Student: The target is the UPF0250 protein CMP96_02780 from Gammaproteobacteria: MQQPPTIEFPCEYPIKVIGIASTEFRQSVVRILKSFDERLSDQAIAVQPSAKGNYESIKVTLTATSESMLVKLFAELKTLPDLKMVL

The starting nanobody, numbered sequentially along its chain, is: QVQLVESGGGLVQPGGSLRLSCAASGSISSNTARGWYRQAPGKQRELVAHILNEDLPEYADSVKGRFTISRDNAKNTVYLQMNSLKPEDTAVYYCNEVDALAAPYLRYRGGGGASWGQGTQVTVSS

Modelled complex:
Amino acid sequence: MQQPPTIEFPCEYPIKVIGIASTEFRQSVVRILKSFDERLSDQAIAVQPSAKGNYESIKVTLTATSESMLVKLFAELKTLPDLKMVL
Amino acid sequence: QVQLVESGGGLVQPGGSLRLSCAASGSISSNTARGWYRQAPGKQRELVAHILNEDLPEYADSVKGRFTISRDNAKNTVYLQMNSLKPEDTAVYYCNEVDALAAPYLRYRGGGGASWGQGTQVTVSS
Repeated sequence: MQQPPTIEFPCEYPIKVIGIASTEFRQSVVRILKSFDERLSDQAIAVQPSAKGNYESIKVTLTATSESMLVKLFAELKTLPDLKMVL
Repeated sequence: QVQLVESGGGLVQPGGSLRLSCAASGSISSNTARGWYRQAPGKQRELVAHILNEDLPEYADSVKGRFTISRDNAKNTVYLQMNSLKPEDTAVYYCNEVDALAAPYLRYRGGGGASWGQGTQVTVSS
């Protein structure tokens, strides 16, 4: 089994945040994402509901500047009660 | 500790279909995602599909529309239906079980953390 490569910073970091479909969840995720990338526009954020509509995914590509940025971002996302998966 | 066993691989012609199975046994953790990864010779292991539940499958762009992941909770089994197979789909296919809230960036730091099966070979050749 090959080991995965080490991340070199800065890099473009695609992230997909998936949780229970609600306005509150979406707004909370967007708020957190924008706090880590102030240049992130609403146009750059793609939201797609699941097939049955119970969940939605929020996809963006962030500019990741350090490992500590990713650690803090993921820690804040994990505080959201409706979060189900991050890809 | 969960034990994962893949099956259903084989040799198939381009355009053909295969259905992979991944049976889980042993200790079961809550809030886990099941996934399929593949590794071709000389390449890194790559994500193919993940599923948390029946309304939340996710796919790599390279397989969308051709592959379908599903699960049977009564059998603790996850399936990968592979249609319209291409030679570039040739690889060893591994299933895994991972905490759905695990940080995805850890894959890039060389950490695995997931439970993995032993793999099943899929060869697409005329």

All structures and binding effects here come from computational prediction, not from experiments.

In the first trial, where does the A100P and A102Y variant land relative to the start?

Tutor: Above it in the predictions, so it becomes the working design. The start has no reliable binding pose, but now P100 in the binder's CDR3 loop rests against target M85, while Y102 finds no consistent partner. Proline may stiffen the loop, though neither substitution is tested alone.

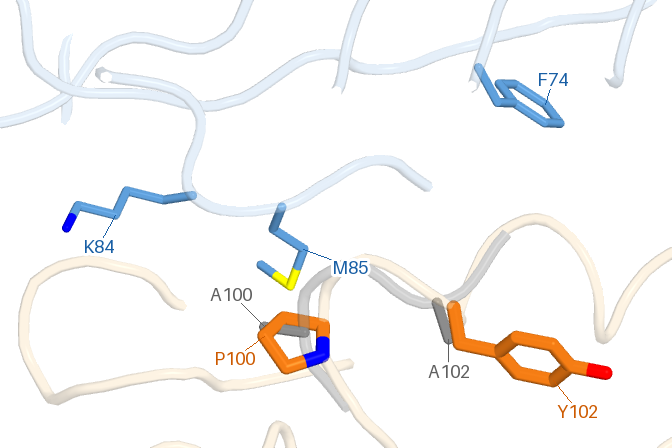
A100P and A102Y near target F74, K84 and M85, with old side chains gray, new ones orange and target residues blue. Each close-up shows one of several predicted models, with close polar atoms joined by dashes; the description keeps to bonds found in a majority of the models.

Student: Do D55W and R109Y undermine what the working design does well?

Tutor: Yes, the prediction is worse, and both are dropped. In CDR2, D55 hydrogen-bonds to target S50 and the backbone of A51 and K52, while CDR3's R109 forms a salt bridge with target E67. With aromatics replacing both charges, no dependable pose emerges, perhaps because those polar links are lost.

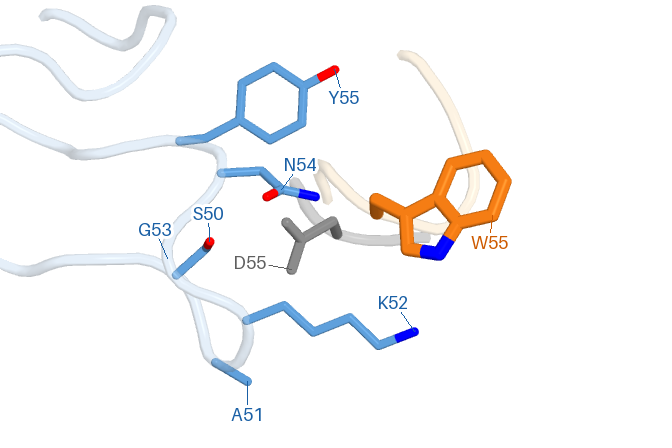
D55W beside target S50 through Y55.

Student: With Y108I, would the complex be more or less stable?

Tutor: More stable, as modelled, and it carries forward. In CDR3, Y108 lies against target I7, Y13, E67, L70 and F74. Isoleucine keeps the hydrophobic partners I7, L70 and F74, suggesting that a smaller nonpolar group suffices. Binder Y105 also gains target V71, although binder D61 loses its salt bridge to target K59.

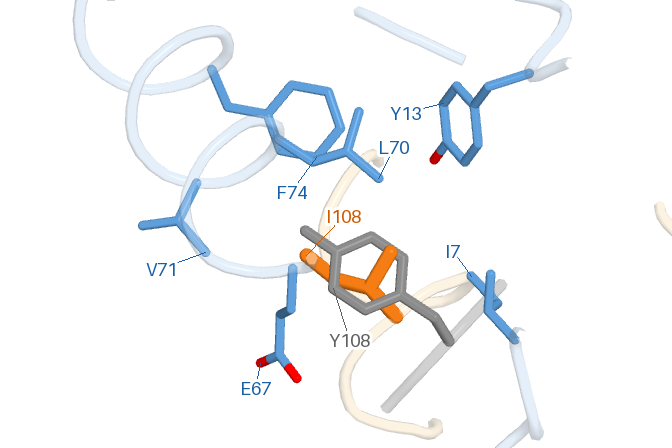
Y108I among target I7, L70 and F74.

Student: Where does I108F land?

Tutor: On par in the predictions, so I108 stays. Phenylalanine keeps the same hydrophobic partners and adds target E67, while binder R45 reaches target P5. The ring apparently fits without offering an advantage.

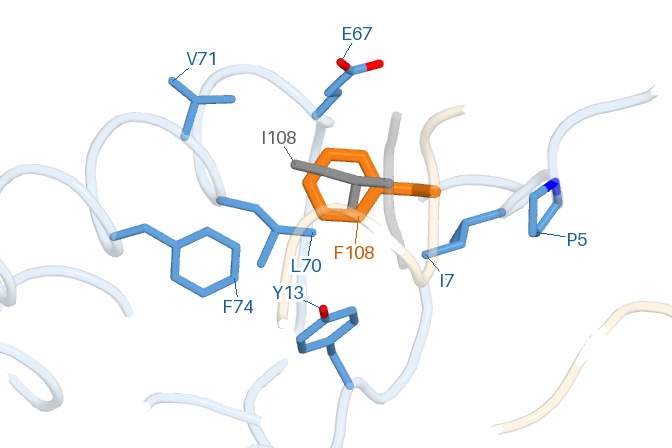
I108F among target I7, E67, L70 and F74.

Student: Do Y105V and R107K undermine the working design?

Tutor: Yes, severely in the prediction, so neither stays. Binder Y105 covers target V71 and F74, while binder R107 leans on target Y13 and hydrogen-bonds to the P14 backbone. The variant cannot be placed reliably. Valine's short reach or the loss of arginine's flat, hydrogen-bonding tip could be responsible.

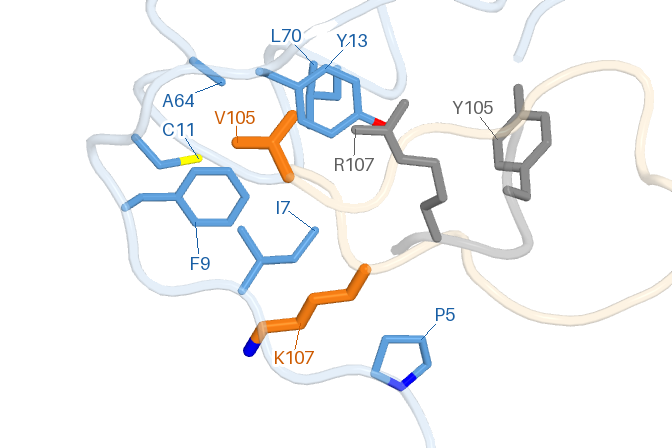
R107K and Y105V laid onto the earlier pose, near target I7, Y13 and L70.

Student: Would E58N with G110L make the complex more or less stable?

Tutor: Less stable, by prediction, and both are discarded. In CDR2, E58 forms a salt bridge with target K16 and touches I18 and L87. Neutral asparagine trades that bridge for a hydrogen bond and loses I18. In CDR3, G110 grazes target P4 and P5, whereas leucine meets the acidic E67. Either change could hurt.

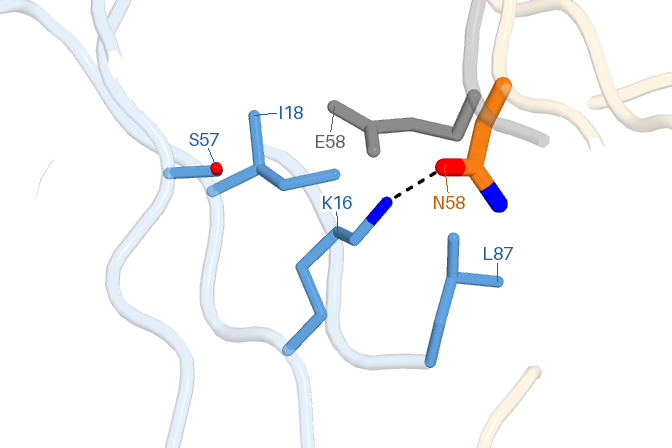
E58N near target K16, I18 and L87.

Student: Where does the D55G and P100A variant land?

Tutor: Far below the working design in the predictions, so it is set aside. Glycine gives up D55's hydrogen bonds to target S50, A51 and K52. Alanine only brushes target K84, M85 and V86, where proline sits against M85. New links from binder E54 and R107 to target K84 and L87, respectively, apparently cannot compensate.

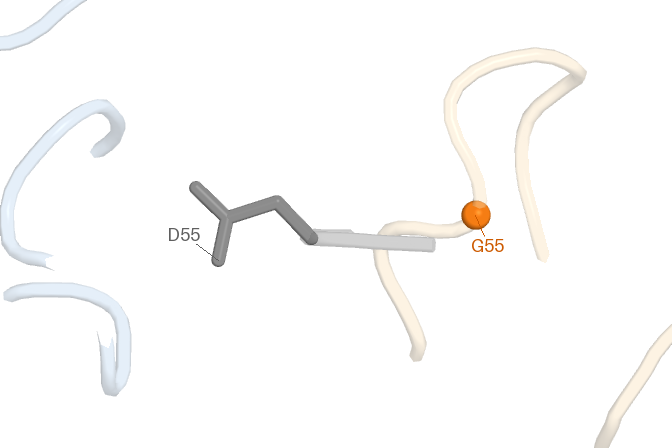
D55G, with the old binder laid onto the new pose.

Student: Does N53H undermine anything?

Tutor: No, it is predicted to keep pace, and N53 remains. This CDR2 asparagine only skims target Y55, while histidine rests against it and adds a hydrogen bond. The contacts do not explain why that brings no gain.

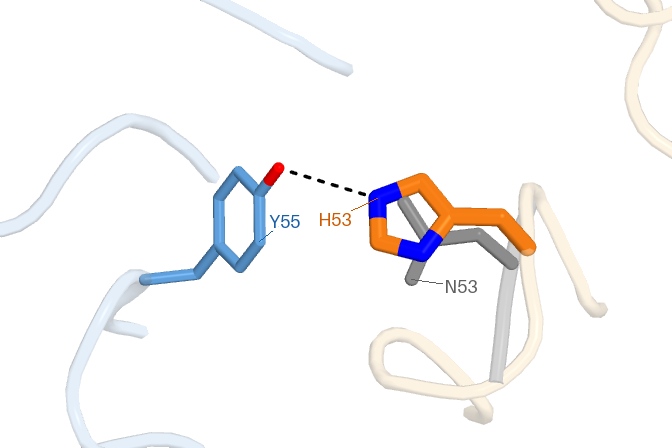
N53H beside target Y55.

Student: With L101A and P104G, is the complex more or less stable?

Tutor: More stable, as computed, and both join the working design. Alanine keeps leucine's contact with target K78 but releases L83. Glycine exchanges proline's packing against target F74 and V86 for a backbone hydrogen bond with V86, in a strand. Binder P100 also bonds to that backbone, binder D99 pairs with target K78, and binder L56 meets target K84, though binder I108 loses target F74. A slimmer, more flexible CDR3 may settle closer to the strand.

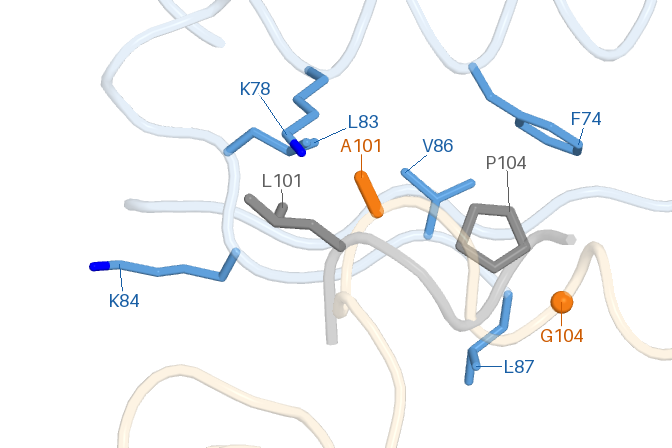
P104G and L101A near target F74, K78, L83 and V86.

Student: Where do Y59F and G104E together land?

Tutor: Far below, the predictions say, and neither is kept. In the working design, CDR2's Y59 hardly reaches target K16, while G104 bonds to the target's V86 backbone. The variant has no trustworthy pose. Glutamate may crowd that close approach, but Y59F could contribute.

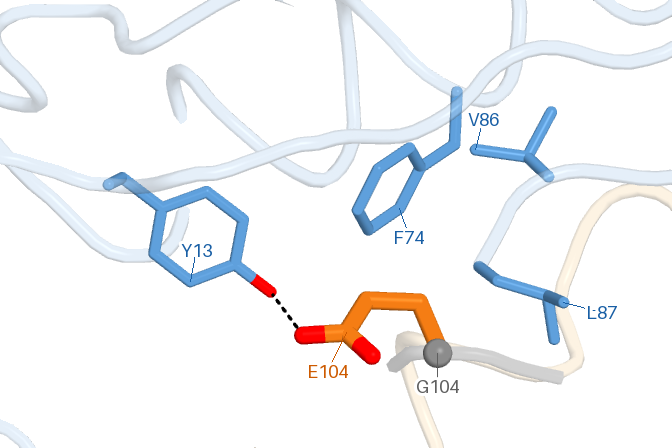
G104E near target Y13, F74 and V86.

Student: Does G104E with I108Q undermine the working design?

Tutor: Yes, the predicted loss is large, and both are rejected. Again no convincing pose forms. Besides replacing the glycine next to target V86, this puts a polar amide where I108 meets target I7, Y13, E67 and L70. G104E is the shared suspect in these two trials, though neither isolates it.

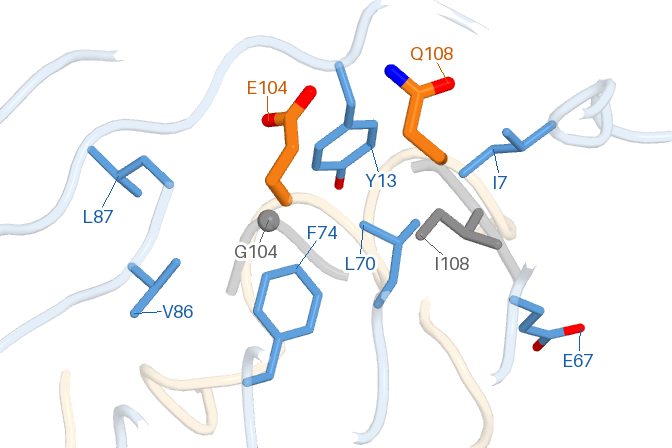
I108Q and G104E near target I7, L70 and V86.

Student: Would L56D and R107L leave the complex more or less stable?

Tutor: Much less stable, as modelled, so both are dropped. CDR2's L56 lies against target Y55 and K84; aspartate keeps Y55 and bonds to S50 but loses K84. Leucine's side chain cannot make R107's hydrogen bonds to target Y13 and P14, and finds no lasting contact. The pose shifts, with binder L52 leaving target K84 and binder E58 leaving target I18 and L87.

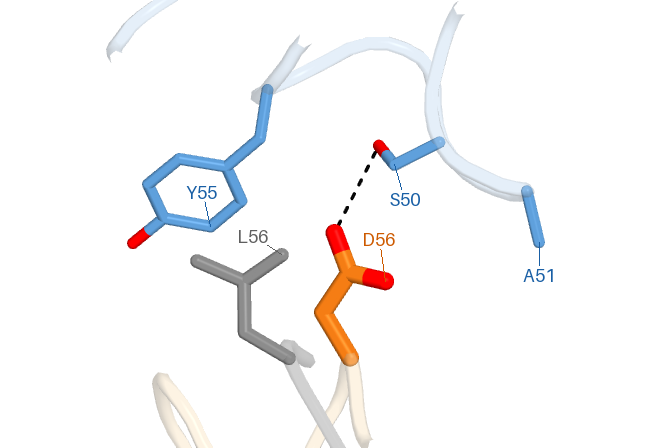
L56D near target S50, A51 and Y55, with the old binder laid onto the new pose.

Student: Where does P100A with Y102L land?

Tutor: Far below in the predictions, so the working design stands. P100 engages target M85 and the V86 backbone, and Y102 now touches target F74. Without them, the pose is uncertain. Both trials restoring A100 fare badly, which suggests proline matters, although each includes another substitution.

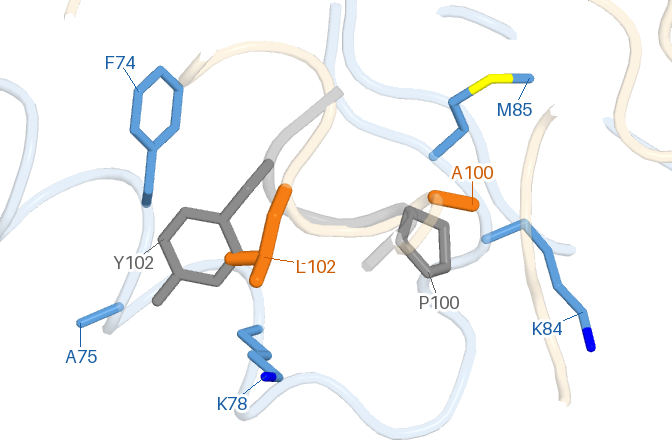
P100A and Y102L near target F74, K78 and M85.

Student: Does A101V undermine the working design?

Tutor: Yes, by a large predicted margin, so alanine stays. Valine keeps target K78 and adds L83, the same partners the earlier leucine has. The contacts alone do not explain the drop, but branching near the backbone may disturb the loop's fit.

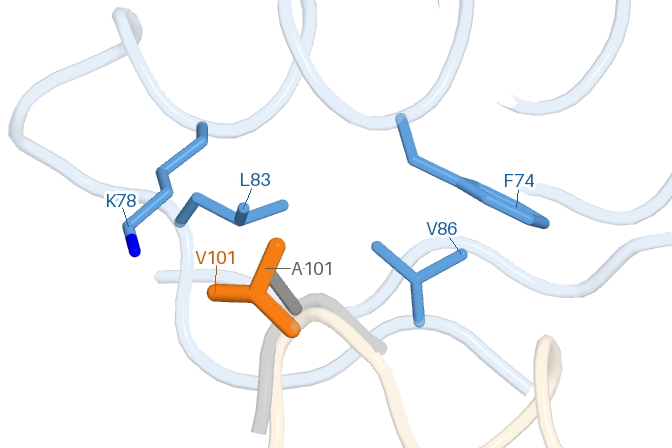
A101V near target K78, L83 and V86.

Student: With E58D and Y105L, would the complex be more or less stable?

Tutor: More stable, by prediction, and both carry forward. Unlike the earlier asparagine, D58 preserves the salt bridge to target K16, keeping I18 and L87 while releasing M85. L105 gives up tyrosine's hydrogen bond to target E67 but adds L70 to V71 and F74, plausibly suiting that hydrophobic helix face. Binder R107 gains a bond to the target's L87 backbone, while binder D55 loses a salt bridge to target K52. Neither substitution earns sole credit.

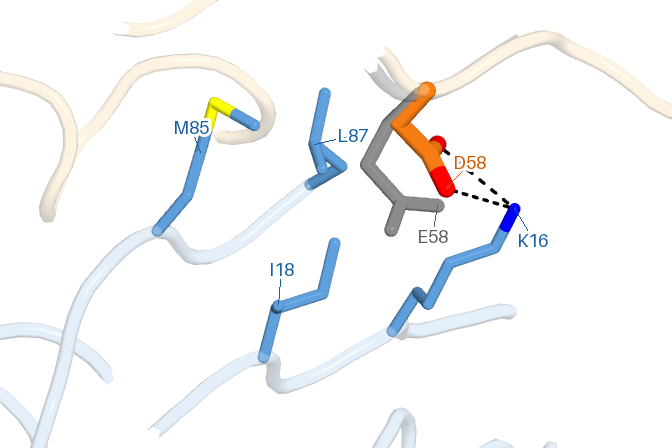
E58D near target K16, I18, M85 and L87.

Student: Where does the E54D and G111D variant land?

Tutor: Far below, as computed, and it is discarded. Neither original residue holds a steady contact. D54 in CDR2 gains a hydrogen bond to target Y55, while D111 in CDR3 stays unengaged. The damage may be indirect: binder L47, D58 and D61 lose their links to target L87, I18 and K59, respectively.

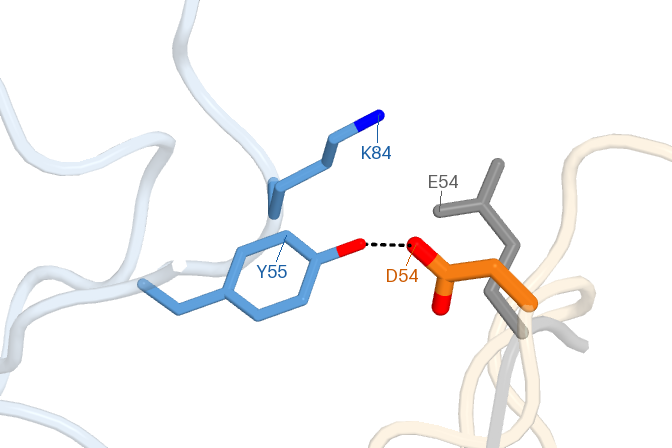
E54D near target Y55 and K84.

Student: Does E54D paired with A114G undermine the working design?

Tutor: Yes, it is predicted to do worse, so neither is adopted. Neither position engages the target consistently, before or after, though binder I108 loses target L70. Direct contacts leave this result unexplained.

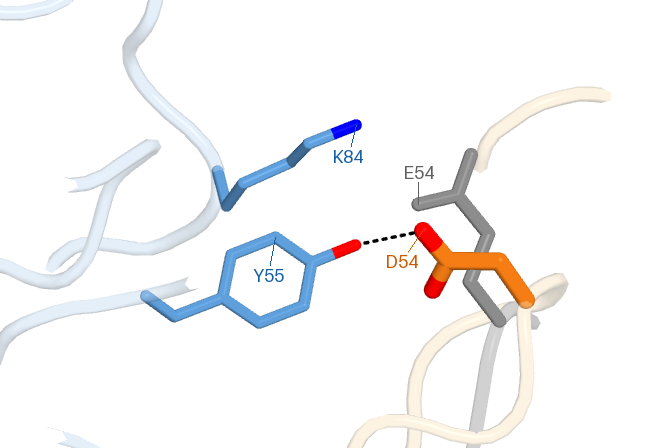
E54D in this pairing, with target Y55 and K84.

Student: Which design is best overall?

Tutor: The one carrying E58D, A100P, L101A, A102Y, P104G, Y105L and Y108I. It is predicted to be far better than the start, with a confidently modelled interface: QVQLVESGGGLVQPGGSLRLSCAASGSISSNTARGWYRQAPGKQRELVAHILNEDLPDYADSVKGRFTISRDNAKNTVYLQMNSLKPEDTAVYYCNEVDPAYAGLLRIRGGGGASWGQGTQVTVSS

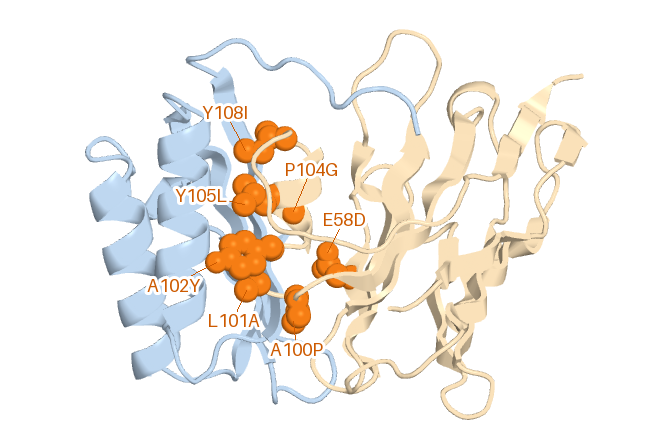
The final complex, with the target pale blue, the binder pale orange and side chains differing from the start as orange spheres.

Student: What does this target want from a binder?

Tutor: The predictions favor a CDR3 whose backbone hydrogen-bonds to target V86, with proline at 100, a small alanine at 101 and glycine at 104. They favor hydrophobic side chains along the target helix bearing L70, V71 and F74: tyrosine at binder position 102, leucine at 105, and isoleucine or phenylalanine at 108.

Around that core, they favor polar partners: binder R107 for target Y13 and nearby backbone, binder D58 for target K16, and binder D99 for target K78.

They argue most directly against valine at 101. On the evidence of paired substitutions, they also discourage glutamate at 104, glutamine at 108, removing the charge at 58, shortening E54, and replacing the binder's D55, P100 or R107.